# Reading an interface one trial at a time

Our target is a heavy-metal-binding protein from *Hydrogenivirga*, and the binder is a 79-residue miniprotein.

Target sequence: MRITTATLLLVLTTFLGISSAQEKFIVSFGDGGFKSYELIDSTCYVYTVKYPKEEKRLPKIMNDLIVSSAINAQRQYSKKGNALINMRISWQIAGKELIIYQVCGDVVRRK

Starting binder: DDDIDYLYFVDENGNEVYEYDASNFSDDDDDDDIEEYFREFFRLLKAMPGSKPQREQFIQLFAQISPEFAEFVKDFLSQ

Structures and outcomes alike are computed here, the outcomes from a model's score of the interface; nothing has been measured, and whether any design really binds is unknown.

## Trial 1: P49K/F69L

We begin with two replacements in the starting binder. P49 sits in a loop and has no steady contact with the target. F69, in the third helix, rests against the target's K56. If P49K/F69L is introduced, the predicted verdict for binding is no change, so the starting design remains the current lead. K49 still finds no steady partner, while L69 now lies against L58 and P59 of the target. Leucine is as greasy as the ring it replaces, which probably keeps this patch covered.

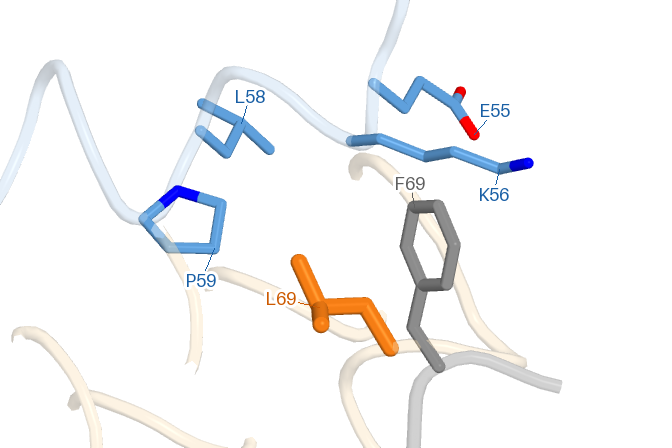
Close-up of F69L near target residues E55, K56, L58 and P59, with the old side chain in gray, the new one in orange and the target in blue. These views use one predicted model apiece and draw its polar contacts as dashes; the text goes by what most predictions agree on, which may be fewer bonds.

## Trial 2: L61V/F62Y

Next come two neighbors in the binder's second helix. L61 covers the target's M62 and W91, and F62 leans on its P59. The predicted outcome for L61V/F62Y, against the current lead, is a plain loss, and the lead stands. Neither new side chain is placed with confidence, so the contacts cannot tell us why. Valine is smaller than leucine and tyrosine more polar than phenylalanine, and either could leave a greasy surface less well covered. The pair was tried together, so we can't divide the blame.

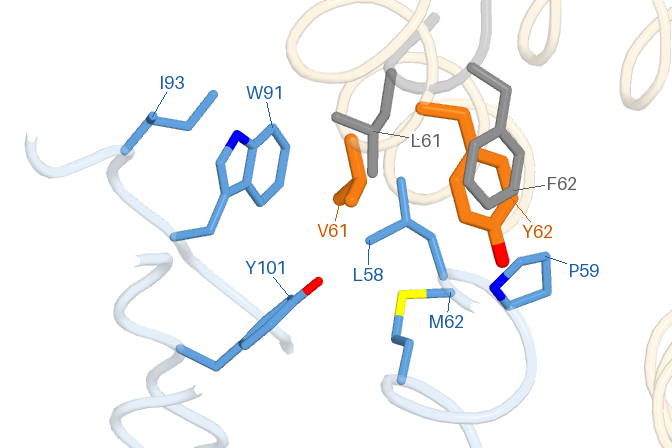
Close-up of L61V/F62Y near target residues L58, P59, M62, W91, I93 and Y101.

## Trial 3: Y37N/E40L

Now the first helix. Y37 lies on the target's K60, while E40 has no steady contact. Note the prediction: Y37N/E40L is expected to strengthen the complex with the target, by a large margin. This double replacement becomes the current lead. N37 stays against K60, and its backbone now hydrogen-bonds to N63 of the target. L40 also reaches N63. One plausible reason is that leucine puts a greasy, uncharged surface where there was an idle charge. But the two changes arrive together, so neither earns the credit alone.

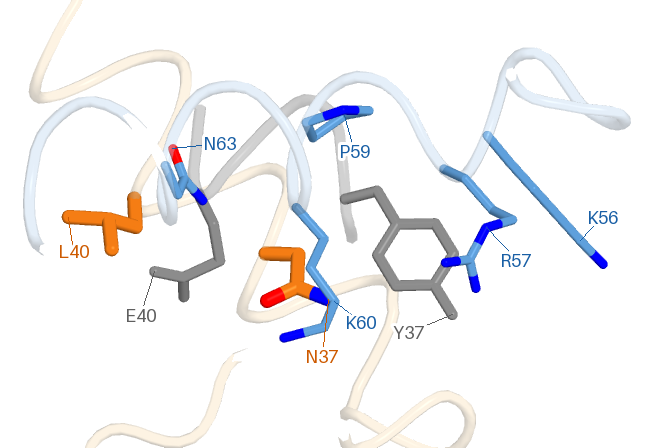
Close-up of Y37N/E40L near target residues K56, R57, P59, K60 and N63.

## Trial 4: L7A

From the new lead, we turn to the binder's first strand. L7 nestles against V27 and A70 of the target. When L7A is applied, predicted contact with the target should weaken, and severely; the lead is kept. A7 has no reliable placement in the model. This replacement stands alone, so the loss belongs to it. Alanine is probably too small to fill the space that leucine occupied between greasy neighbors.

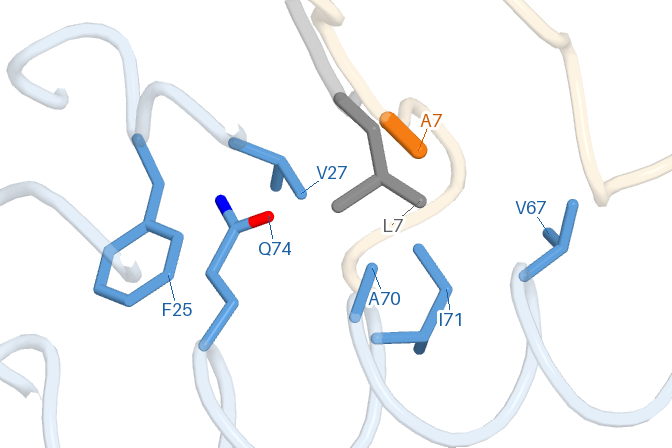
Close-up of L7A near target residues F25, V27, V67, A70, I71 and Q74.

## Trial 5: E12A

E12 sits in a loop of the binder, only grazing the target's D31, G32 and G33. If E12A is introduced, the model's verdict for binding is no change, and the lead carries on as before. A12 still grazes D31 but little else. A side chain with so light a touch probably has little to lose, even when its charge goes.

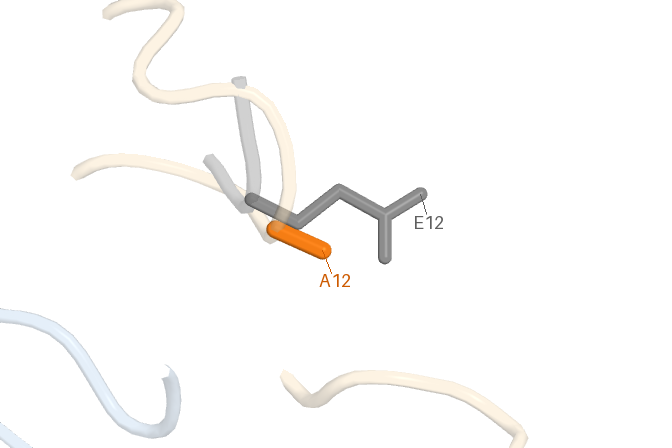
Close-up of E12A, with no target residue close enough to be drawn.

## Trial 6: L40F

Back to position 40, where the lead's leucine meets the target's N63. The predicted outcome for L40F, compared with the current lead, is a wash, so leucine stays. F40 keeps N63 and adds V67, yet the extra contact brings no predicted gain. Both side chains are large and greasy, which may be all this spot asks for.

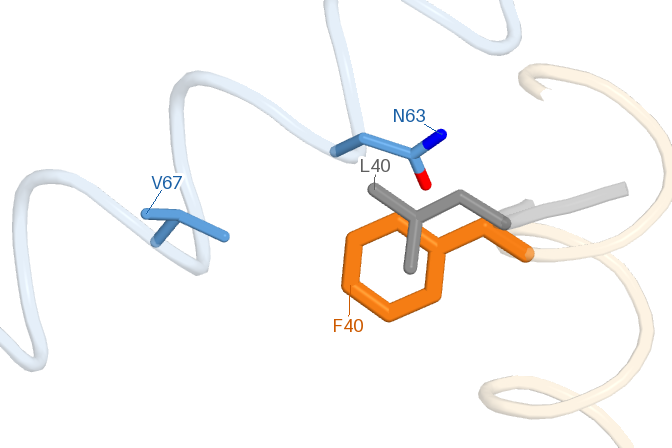
Close-up of L40F near target residues N63 and V67.

## Trial 7: D30S

D30 is a loop residue in an acidic stretch of the binder, with no steady contact of its own. Note: D30S is expected to leave the complex with the target unchanged, and it is not carried forward. S30 now brushes the target's K60. Elsewhere, the binder's I4 loses Q74 and R75, while F62 gains L58. With several acidic neighbors still in place, one charge fewer may matter little.

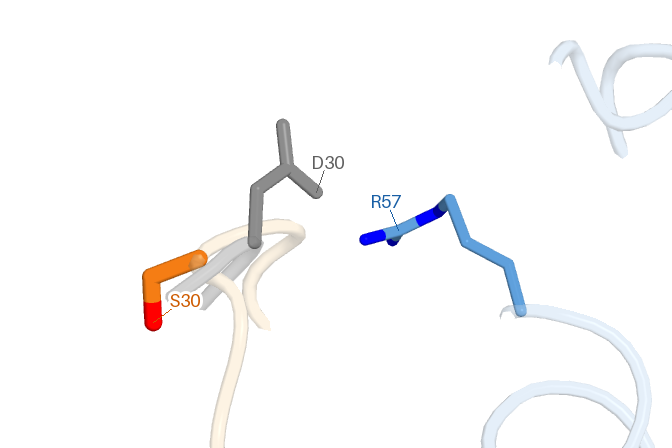
Close-up of D30S near target residue R57.

## Trial 8: F25Y/L61Y

Here two greasy residues both become tyrosine. F25, in a loop, touches D64, V67, S68 and I71 of the target. L61, in the second helix, covers W91 and Y101. When F25Y/L61Y is applied, predicted contact with the target should persist unchanged, and the lead holds. Y25 keeps D64 and V67 and gains a hydrogen bond to D64. Y61 keeps both its partners and gains a hydrogen bond to Y101. Tyrosine is still a broad aromatic, and its new polar contacts may offset what is lost.

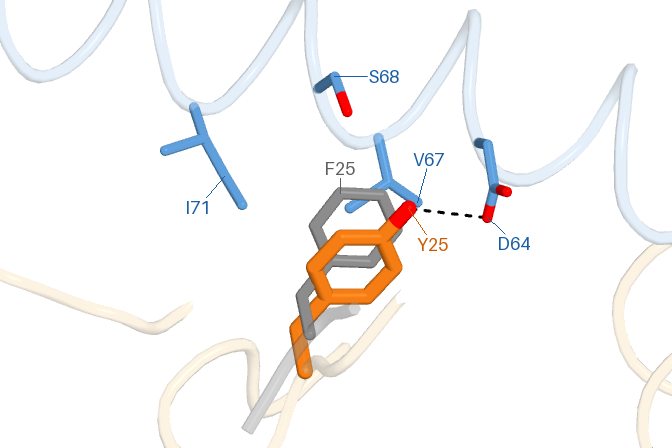
Close-up of F25Y near target residues D64, V67, S68 and I71.

## Trial 9: Y8E/P49L

Y8, in the first strand, lies over the target's K24 and I26, and its backbone pairs with F25 and V27. P49, in its loop, touches F29 and G30 in the current lead. If Y8E/P49L is introduced, the predicted verdict is no change, and neither replacement is adopted. E8 gives up I26 but stays on K24, with the backbone pairing intact; L49 has no steady contact. Glutamate's negative charge suits the positive lysine, which may make up for the lost ring.

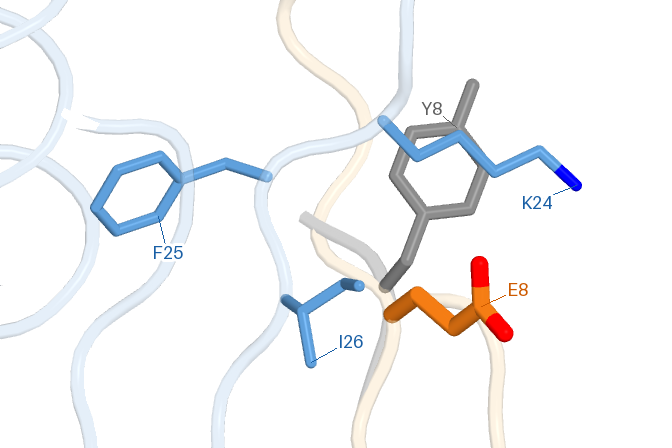
Close-up of Y8E near target residues K24, F25 and I26.

## Trial 10: L7V/F69Y

Position 7 returns, now with a gentler cut. L7 still covers the target's V27 and A70, and F69 sits among E55, L58 and P59. The predicted outcome for L7V/F69Y, beside the current lead, is a plain loss, and the lead is unchanged. V7 shifts to I71, and Y69 merely grazes K56. Valine is greasy but smaller than leucine, so it may cover less of the surface. Tyrosine's polar group may also sit poorly near L58 and P59, and the pair leaves the two effects tangled.

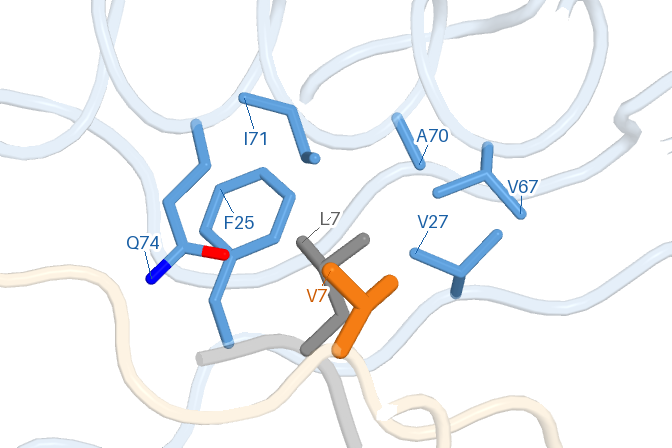
Close-up of L7V near target residues F25, V27, V67, A70, I71 and Q74.

## Trial 11: F9E/E68A

F9, in the first strand, presses on V27 and I66 of the target. E68, in the third helix, sits near the target's E55, like charge beside like. Note: F9E/E68A is expected to weaken the complex with the target, and by a lot, so the lead stays. Neither new residue is placed reliably. A likely reason is that E9 brings a charge to a greasy site, though this trial alone cannot separate it from E68A.

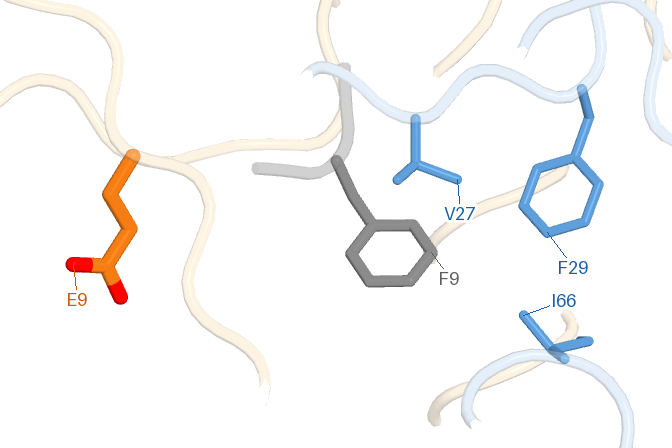
Close-up of F9E, laid onto the earlier design's pose, near target residues V27, F29 and I66.

## Trial 12: F9A

This time F9 changes alone, from the same contacts with V27 and I66. When F9A is applied, predicted contact with the target should weaken, again severely, and phenylalanine is retained. A9 has no dependable position. Alanine carries no charge, so charge cannot be the whole story at this position; the loss of a large greasy ring is probably enough.

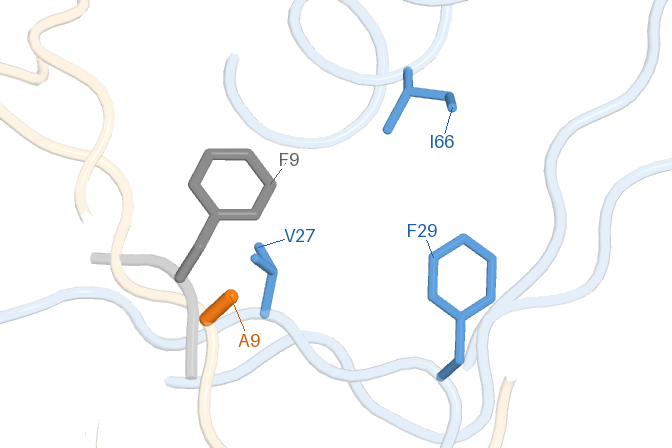
Close-up of F9A near target residues V27, F29 and I66.

## Trial 13: S26N

S26 is a loop residue whose backbone hydrogen-bonds to the target's K60. If S26N is introduced, the predicted verdict for binding is no change, and serine stays in the lead. N26 only brushes K60, without that bond. Meanwhile the binder's L45 reaches M62 and F62 reaches L58, which may compensate.

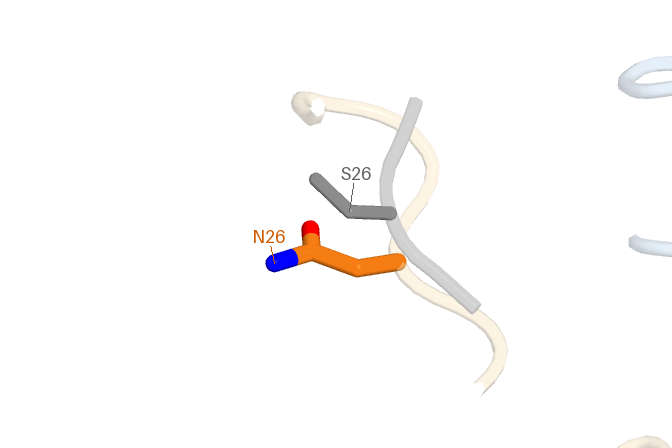
Close-up of S26N, with no target residue close enough to be drawn.

## Trial 14: E16Y/I34T

E16, in a loop, forms a salt bridge with the target's K24. I34, in the first helix, lies against K56. The predicted outcome for E16Y/I34T, relative to the current lead, is a wash, and the lead goes on without them. Y16 trades the salt bridge for contact with I26, and T34 just grazes K56. The tyrosine's greasy contact may stand in for the lost charge pairing.

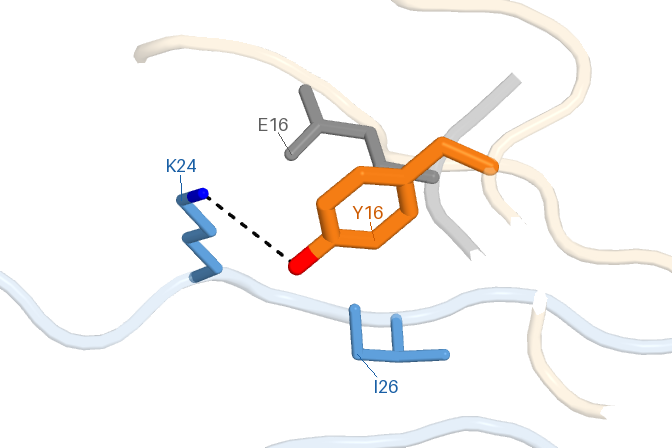
Close-up of E16Y near target residues K24 and I26.

## Trial 15: Y8F/N37S

Y8 covers K24 and I26 and pairs with the target's strand; N37 sits on K60, its backbone bonded to N63. Note: Y8F/N37S is expected to weaken the complex with the target, by a large margin, and the lead survives. Yet F8 keeps K24 and the strand pairing, and S37 keeps everything N37 had. The local contacts don't explain so large a loss, and the pair doesn't reveal which replacement is responsible.

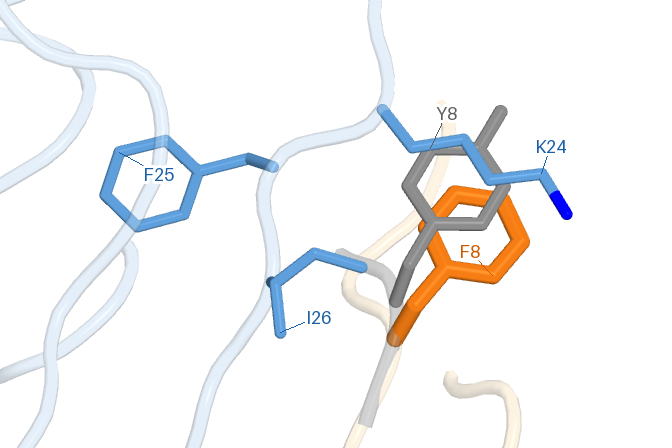
Close-up of Y8F near target residues K24, F25 and I26.

## Trial 16: F41M

F41, in the first helix, touches the target's P59 and M62, and its backbone hydrogen-bonds to N63. When F41M is applied, predicted contact with the target should strengthen, a plain gain, and the replacement joins the lead. M41 keeps all the same partners. Around it, the binder's L44 and L45 now meet M62, and F62 meets L58. Methionine is greasy but slimmer than phenylalanine, which may let these neighbors settle closer.

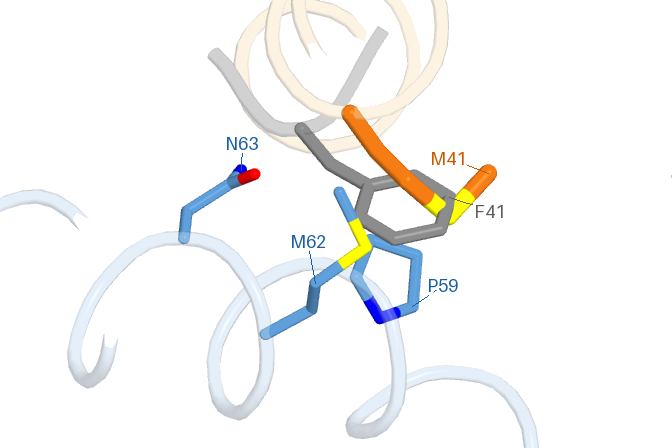
Close-up of F41M near target residues P59, M62 and N63.

## The final design

The last lead is the best overall: the starting binder with Y37N, E40L and F41M, predicted to be far better than where we began.

Final binder: DDDIDYLYFVDENGNEVYEYDASNFSDDDDDDDIEENFRLMFRLLKAMPGSKPQREQFIQLFAQISPEFAEFVKDFLSQ

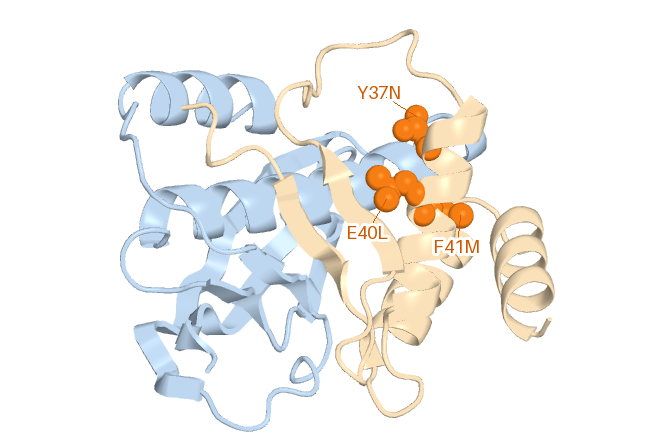
The whole final complex, target in pale blue and binder in pale orange, with the side chains that differ from the start as orange spheres.

## What this target wants from a binder

The predictions favor a greasy core on the binder's first strand. Position 9 wants a large greasy side chain against the target's V27 and I66, since both alanine and, in a pair, glutamate lose heavily. Position 7 wants leucine beside V27 and A70: alanine is far worse, and valine appears only in a losing pair.

On the first helix, methionine at 41 is favored over phenylalanine, near P59 and M62. Leucine or phenylalanine serves at 40. Asparagine at 37 arrived with the leucine, so its own share is unknown.

On the second helix, keep broad, greasy cover over L58, P59, M62 and W91. Tyrosine at 61 looks tolerable, while valine there appears only in a losing pair.

Around K24, position 8 accepts tyrosine or glutamate, and 16 accepts glutamate or tyrosine; phenylalanine at 8 remains in doubt. Lightly engaged loop positions such as 12 and 30 offer room for change but, so far, no predicted gain. Above all, avoid shrinking the side chains at 7 and 9, or putting a charge at 9.